Student: The nanobody covers a helix face on the ribosomal processing cysteine protease Prp, along with nearby strands and loops.

The target sequence is MIKAIFQLNKSKQITGYRISGHALFLPKGMDIVCAGVSALTIAITNELRNDVSVDHDNGFISVSEVQPSLVNITLTHTLLSGLQSIAEQYPDNLTVEQLTSLEA

The starting binder is EVQLLESGGGEVQPGGSLRLSCAASGFTIDDYETSWYRQAPGKQREWVSVIYPIGATLYAESVKGRFTISRDNAKNTLYLQMSSLRAEDTAVYYCARSGGFSSSDEEQSWGQGTLVTVKP

The predicted pose of the binder on its target:
């Protein structure tokens, strides 16, 4: 099970995200959901602009302090939308949550 | 047994370059996320870079554009090419393999480290 959590500010702009789960470590070609999540996450994270804080550890990637420029808003919305599409087709493999900083 | 053996550390002048190597045994290097971390004196260990099984890479902002992670699957070896080195890059550098899928293999495995000293 892959879990994606997006952090939004009051203007509903994505300020960070965390993607975790052992599915990120699957061998090549064994899990289509893992491949899709990994490709979207890595590609979009690498294109974020300005002083983005990226952290990685065993079983997760965490991105924070995303500045809401036009480029970053487009990229993070694309990531969210892409992951939601995968989760719709594969609900047993991926969950996507959105959290606002002041409300649960 | 999983083993990770770092080498290639040493002393270098600011602006210099070094290439670190991490020889892996007990697993196939492109089946796992493999990473470089570093620990400067008196500081916590920090993540530097990762390469994923599919070959994609990520870098900490402090090293982006200066460091390049790579691997040679035939030699089962992870590399870190460091360039434009600065005094703040002085640290012990560690390679690591992510945990696997079994309960006995869930923890990240670490090498012993190799020292990089950038003289002021």

How should I read the comparisons?

Tutor: Every structure and binding effect here is computed, not measured. Each round mutates the incumbent, the best design so far, and is compared with it. Numbering runs sequentially along each chain, with no antibody scheme, and residues are the binder's unless I assign them to the target.

Student: What do D30R and G99N do in round 1?

Tutor: Asp30 in CDR1 has no lasting contact, while the backbone of Gly99 in CDR3 hydrogen-bonds to target Asn58. The variant ranks lower, so the starting design stays. No reliable pose emerges; a side chain at 99 may disturb that backbone bond.

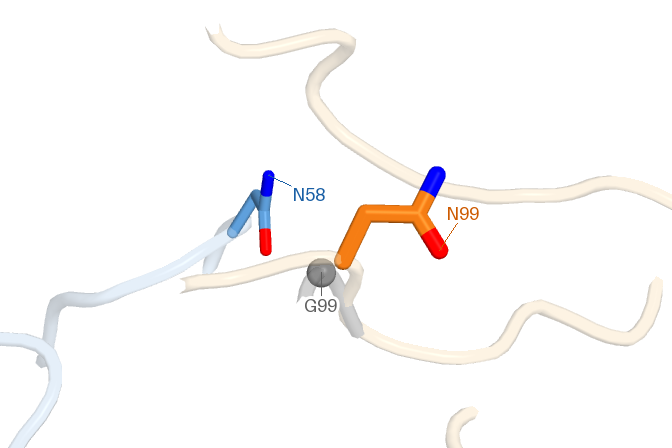
G99N beside target Asn58, overlaid on the earlier pose, with the old residue gray, the new one orange and the target's blue. These views use one predicted model apiece and draw its polar contacts as dashes; only those that persist from model to model count as bonds in the text.

Student: Round 2 pairs E33L with F101G. What happens?

Tutor: Glu33 in CDR1 rests on target Phe25 and hydrogen-bonds to target His56; Phe101 in CDR3 lies against target Ala23 and Leu26. The pair ranks higher and becomes the incumbent. Leu33 keeps the phenylalanine contact, and Gly101 just grazes target Leu26. Leucine may suit an aromatic neighbor better than a carboxylate does, though either mutation could be responsible.

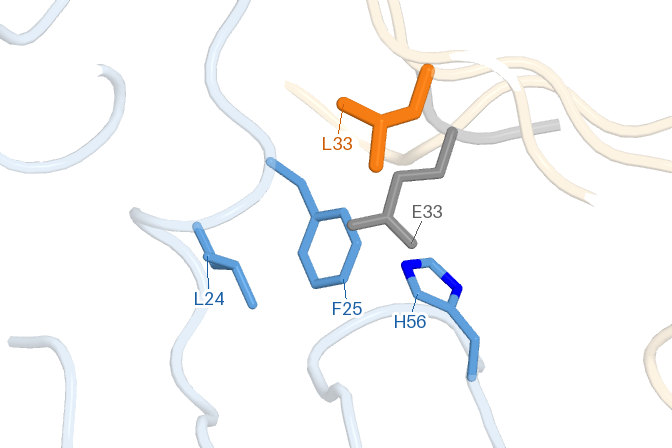
E33L with target Leu24, Phe25 and His56.

Student: And D31P, Y59A and G101A in round 3?

Tutor: Asp31 in CDR1 bonds backbone to backbone with target Lys28. Tyr59 in CDR2 brushes target Val54, and Gly101 target Leu26. The predicted effect is strongly negative, with no dependable pose. Proline may distort CDR1 by restricting its backbone.

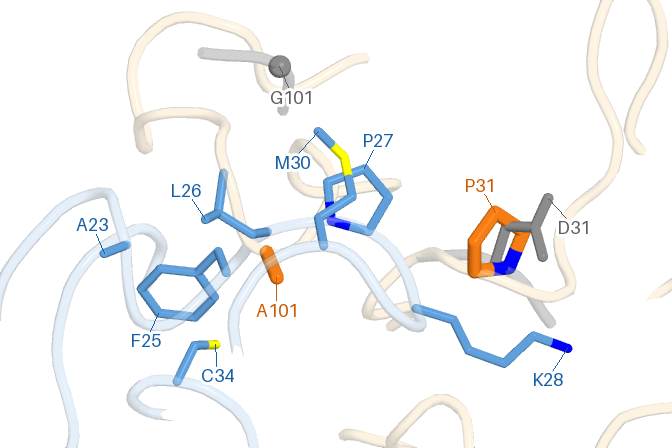
D31P and G101A overlaid on the earlier pose, near target Leu26, Pro27 and Lys28.

Student: How does round 4 go, with D30S, S98G and E106S?

Tutor: Asp30 now forms a salt bridge with target Lys28. In CDR3, Ser98 contacts target Phe25, while Glu106 meets target His22 and bonds through its backbone to target Asn58. This design ranks lower. In a shifted pose, Ser30 skims target Pro27, positions 98 and 106 disengage, and Gly99 loses its bond. Those losses probably outweigh new contacts at Leu33 and Lys64.

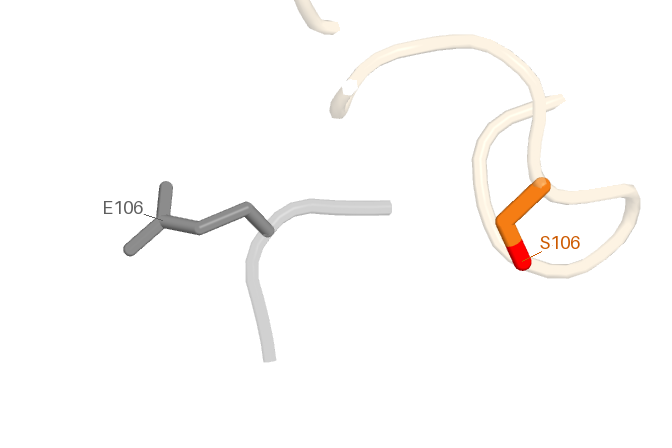
E106S, with the old binder overlaid on the new pose and no target residue near enough to draw.

Student: What about Y52W and G99L in round 5?

Tutor: Tyr52 in CDR2 sits against target Ser38 and Ile42 and hydrogen-bonds to target His56; Gly99 bonds to target Asn58. The result ranks far lower and cannot be placed reliably. Tryptophan lacks the hydroxyl, and both larger side chains may crowd the interface.

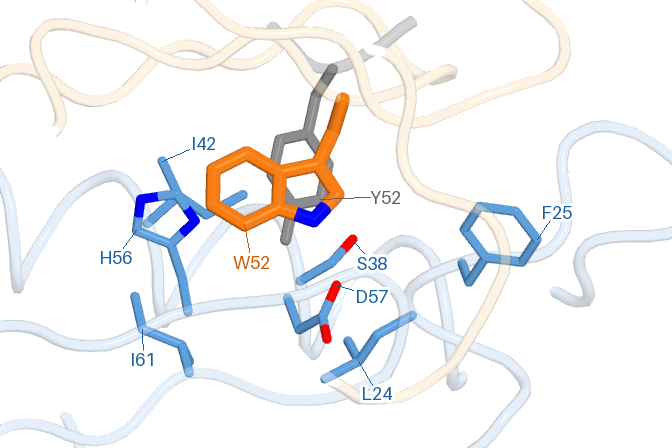
Y52W among target Phe25, Ser38, Ile42 and His56.

Student: Round 6 brings D31G and G100L. How do they fare?

Tutor: Asp31 has its backbone bond to target Lys28, and Gly100 in CDR3 lightly touches target Pro27. Together they have a large negative predicted effect. The pose is uncertain, but glycine could loosen CDR1, and leucine could hinder a turn in CDR3.

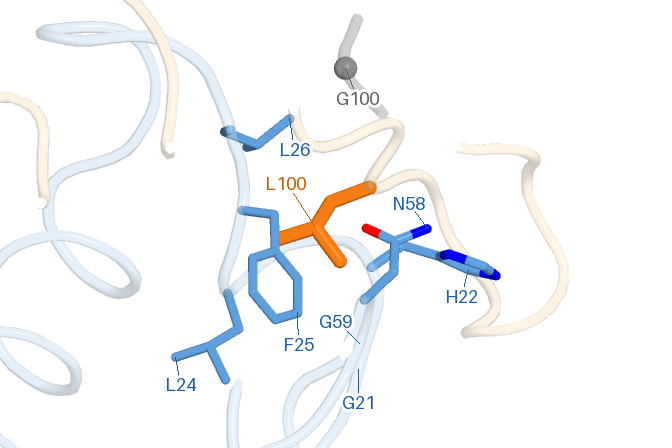
G100L overlaid on the earlier pose, near target His22, Phe25 and Asn58.

Student: And round 7, G99H with G101I?

Tutor: Gly99 bonds to target Asn58, and Gly101 grazes target Leu26. The variant ranks far lower. Yet His99 hydrogen-bonds to target His22 and Asn58, and Ile101 leans on target Pro27, so the contacts don't explain the drop. Perhaps the loop needs backbone angles that glycine adopts most easily.

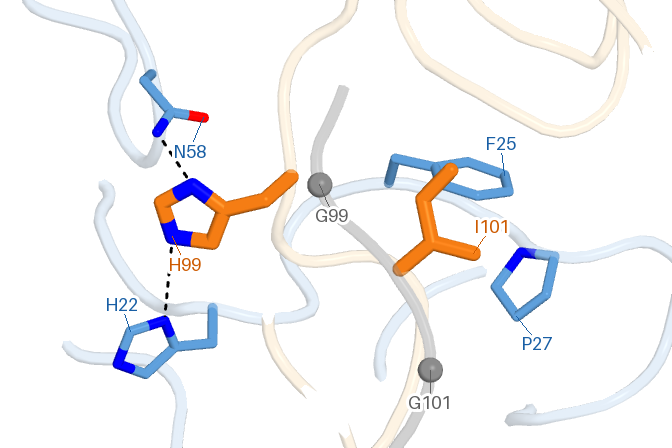
G99H and G101I with target His22, Phe25, Pro27 and Asn58.

Student: What comes of D30E and L58I in round 8?

Tutor: Asp30 pairs with target Lys28, while Leu58 in CDR2 lies on Ile42 and Thr45 of the target helix. The predicted effect is strongly negative, leaving no trustworthy pose. Charge and hydrophobicity are preserved, which suggests that length or branching matters.

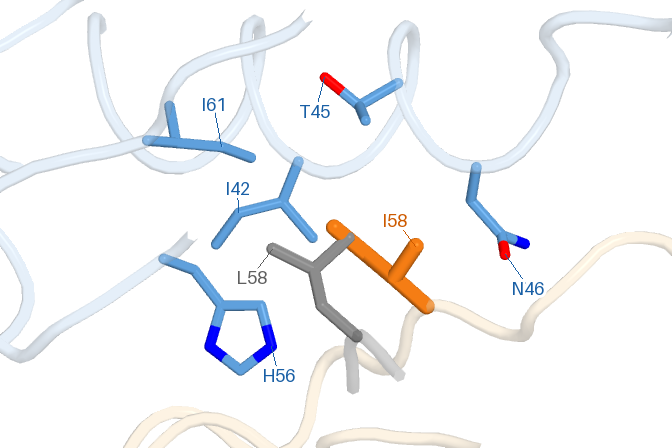
L58I beside target Ile42, Thr45 and Asn46.

Student: Round 9 combines D31S, S98D and G100A. What follows?

Tutor: Asp31 bonds to target Lys28, Ser98 contacts target Phe25, and Gly100 brushes target Pro27. This combination ranks far lower, and its placement is unresolved. A short carboxylate beside the phenylalanine may be costly, as may losing glycine's flexibility.

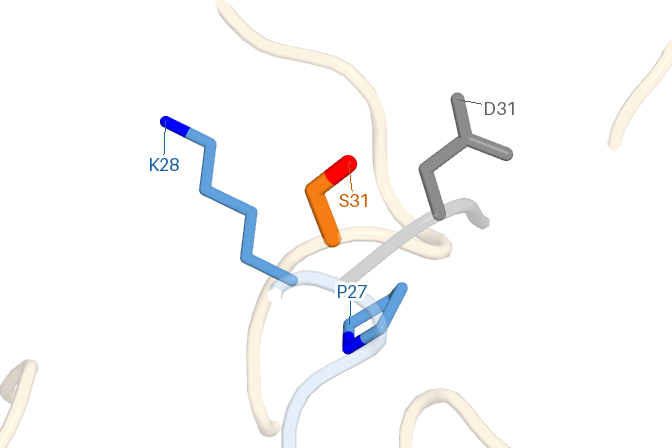
D31S near target Pro27 and Lys28.

Student: What about A56L and S98E in round 10?

Tutor: Ala56 in CDR2 rests on target Ile42, and Ser98 on target Phe25. The predicted effect is positive, and both mutations carry forward. Leu56 spans target Ala39 and Ile42, while Glu98 hydrogen-bonds to target His56. As the pose shifts, Gly99 adds a bond to the backbone of target Asn58, and framework Lys64 one to that of target Leu48. Leucine plausibly covers more nonpolar helix surface, and glutamate may reach where aspartate cannot, but their contributions aren't separated.

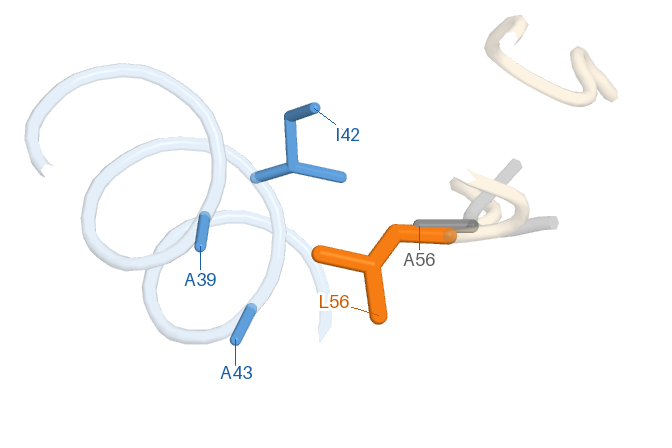
A56L against target Ala39, Ile42 and Ala43.

Student: How do D31I and L33K do in round 11?

Tutor: In the new incumbent, Asp31 skims target Leu26 and Pro27, and Leu33 lies against target Asp57 and Asn58. The design ranks far lower, without a credible pose. Burying lysine's charge may cost more than the nearby target aspartate repays.

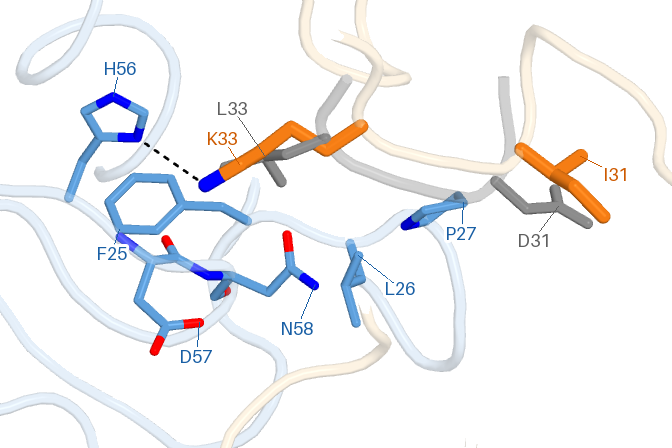
L33K and D31I with target Leu26, Pro27, Asp57 and Asn58.

Student: And S102Y with S104G in round 12?

Tutor: Neither CDR3 serine keeps steady contact with the target. The pair ranks lower. Tyr102 reaches target Leu26 and Gly104 grazes target His22, but Lys64 loses its hold on target Asn46 and Leu48. That may be a poor trade.

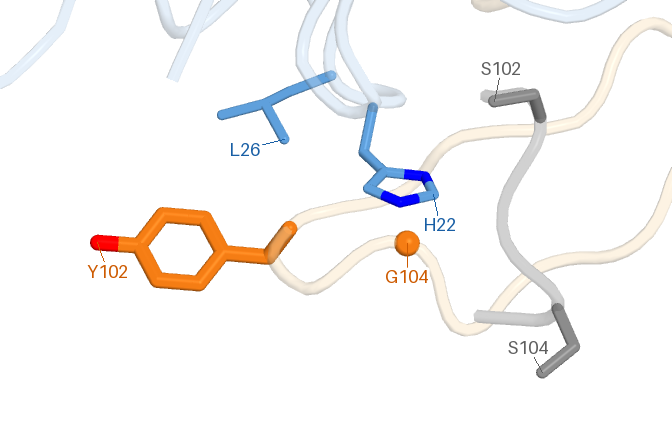
S102Y and S104G near target His22 and Leu26, with the old binder overlaid on the new pose.

Student: Round 13 puts S35D with S102Y. What changes?

Tutor: Ser35 in CDR1 only brushes target His56, and Ser102 has no stable partner. Here the predicted effect is strongly negative. Asp35 makes the same faint contact, and Tyr102 again meets target Leu26. The binder shifts, gaining framework contacts but parting Pro53 from target Leu26 and Leu58 from target Asn46. The tyrosine may compete with Pro53.

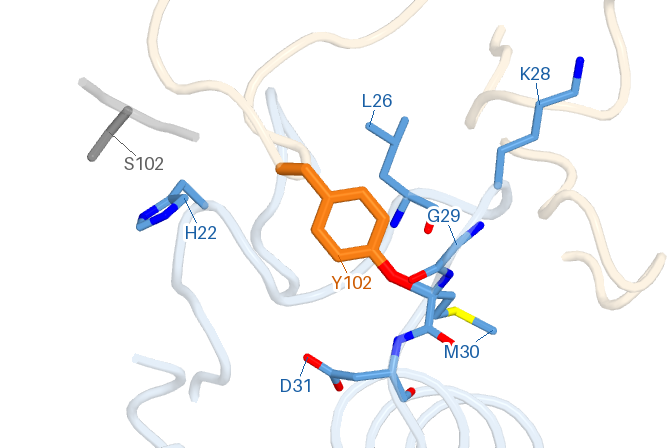
S102Y near target His22, Leu26 and Met30, with the old binder overlaid on the new pose.

Student: What do G99Q and G100K do in round 14?

Tutor: Gly99 bonds through its backbone to target Asn58, and Gly100 lightly touches target Asp57 and Asn58. The variant ranks far lower, with no settled pose. Again, this stretch seems to have little room for side chains.

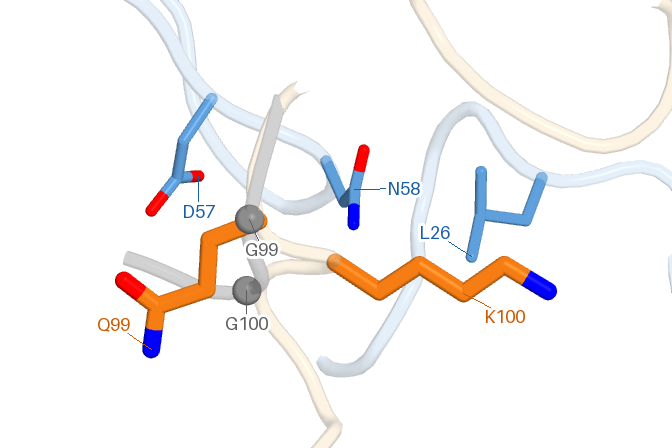
G99Q and G100K overlaid on the earlier pose, near target Leu26, Asp57 and Asn58.

Student: And round 15, L33N and S35N?

Tutor: Leu33 contacts target Asp57 and Asn58, while Ser35 skims target His56. A large negative effect is predicted, and the new contacts are uncertain. Position 33 may need a nonpolar side chain, which would fit the glutamate and lysine results too.

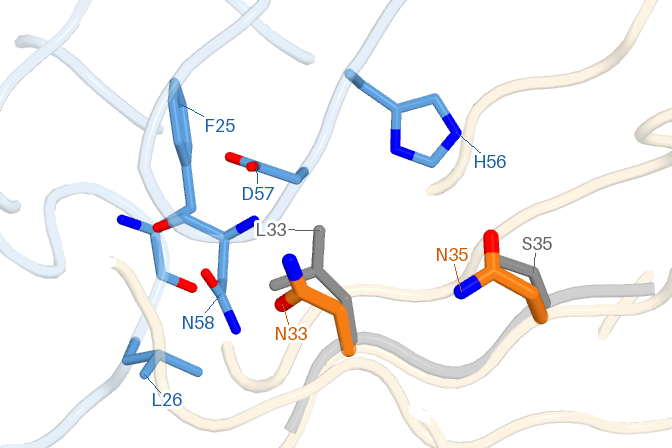
L33N and S35N beside target His56, Asp57 and Asn58.

Student: How about L56Y and L58Y in round 16?

Tutor: Both leucines lie on the helix, Leu56 at target Ala39 and Ile42, and Leu58 at target Ile42, Thr45 and Asn46. The double mutant ranks far lower and has no reliable placement. The rigid rings may be too bulky for this face.

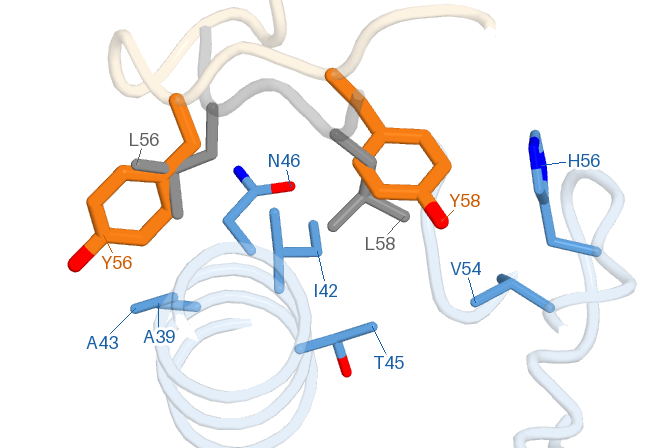
L56Y and L58Y along target Ala39, Ile42, Thr45 and Asn46.

Student: Round 17 has Y52F, L56G and E98S. What is predicted?

Tutor: Tyr52 nestles among target Phe25, Ile42 and Ile61, Leu56 covers target Ala39 and Ile42, and Glu98 bonds to target His56. The effect is negative. Phe52 loses the phenylalanine contact, while Gly56 and Ser98 make only glancing ones. The pose shifts and framework Tyr37 and Trp47 gain contacts, apparently too little to make up for the loops.

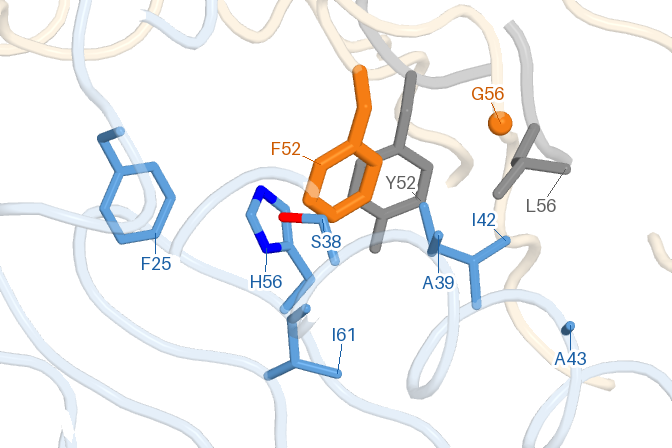
Y52F and L56G with target Phe25, Ala39, Ile42 and Ile61.

Student: What happens with I54M, S102Y and D105E in round 18?

Tutor: Ile54 in CDR2 grazes target Ala35 and Ile42; Ser102 and Asp105 in CDR3 have no lasting partners. This ranks far lower. Met54 just reaches target Ala39, Glu105 stays free, and Tyr102 lies on target Leu26. The pose moves, and despite gains elsewhere, Tyr52 loses target Phe25 and Pro53 loses target Leu26. The recurring Tyr102 is a suspect, though it never appears alone.

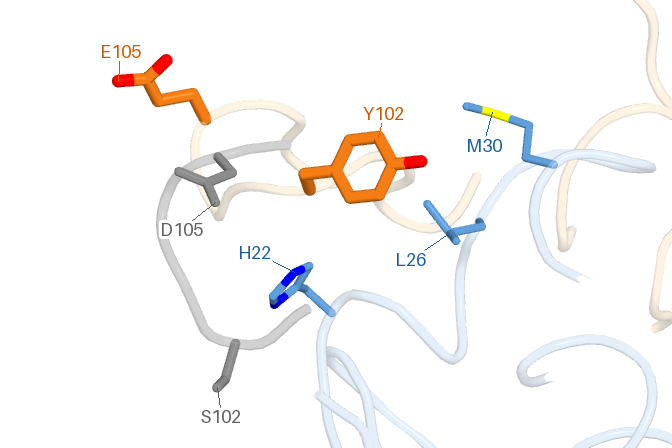
S102Y and D105E with target His22, Leu26 and Met30, the old binder overlaid on the new pose.

Student: And S35D, V50A and I54M in round 19?

Tutor: Ser35 brushes target His56, Val50 in CDR2 presses against it, and Ile54 skims target Ala35 and Ile42. The design ranks higher and becomes the incumbent. Ala50 scarcely meets that histidine, while Asp35 and Tyr52 now hydrogen-bond to it, and Met54 settles on target Ser38 and Ala39. Alanine may open room for those bonds. However, S35D and I54M each accompany S102Y in their earlier rounds, so its absence could also explain the difference.

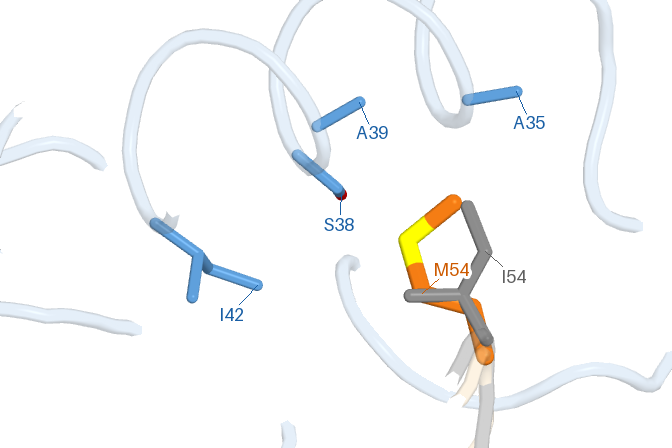
I54M beside target Ala35, Ser38, Ala39 and Ile42.

Student: Which design is best overall?

Tutor: That one, carrying E33L, S35D, V50A, I54M, A56L, S98E and F101G. It ranks far higher than the start, and its interface is predicted with confidence.

Its sequence is EVQLLESGGGEVQPGGSLRLSCAASGFTIDDYLTDWYRQAPGKQREWVSAIYPMGLTLYAESVKGRFTISRDNAKNTLYLQMSSLRAEDTAVYYCAREGGGSSSDEEQSWGQGTLVTVKP

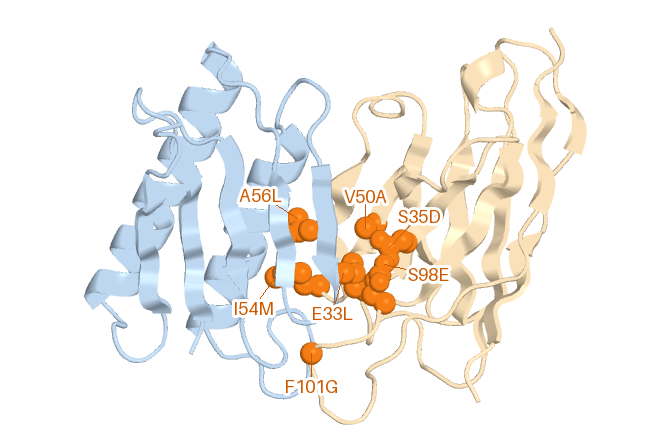
The whole final complex, with the target pale blue, the binder pale orange and side chains that differ from the start as orange spheres.

Student: So what does this target want from a binder?

Tutor: Mutations come in groups here, so preferences at single positions are inferences. Along the target helix, from Ser38 to Asn46, the predictions favor flexible nonpolar side chains: the binder's Met54, Leu56 and Leu58. Around target His56 they favor hydrogen bonds from Asp35 and Tyr52, packing from Leu33 and Trp47, and a small residue at 50.

In CDR3, much of the modelled contact is through the backbone. Glu98 ends up against target Asp57, its backbone and that of Gly99 bond to target Asn58, and Gly101 bonds to target Ala23. The predictions favor keeping glycine at 99 through 101 and aspartate at 30 and 31. They disfavor polar residues at 33, tyrosine at 56, 58 or 102, and extra loop contacts that come at the expense of the existing interface.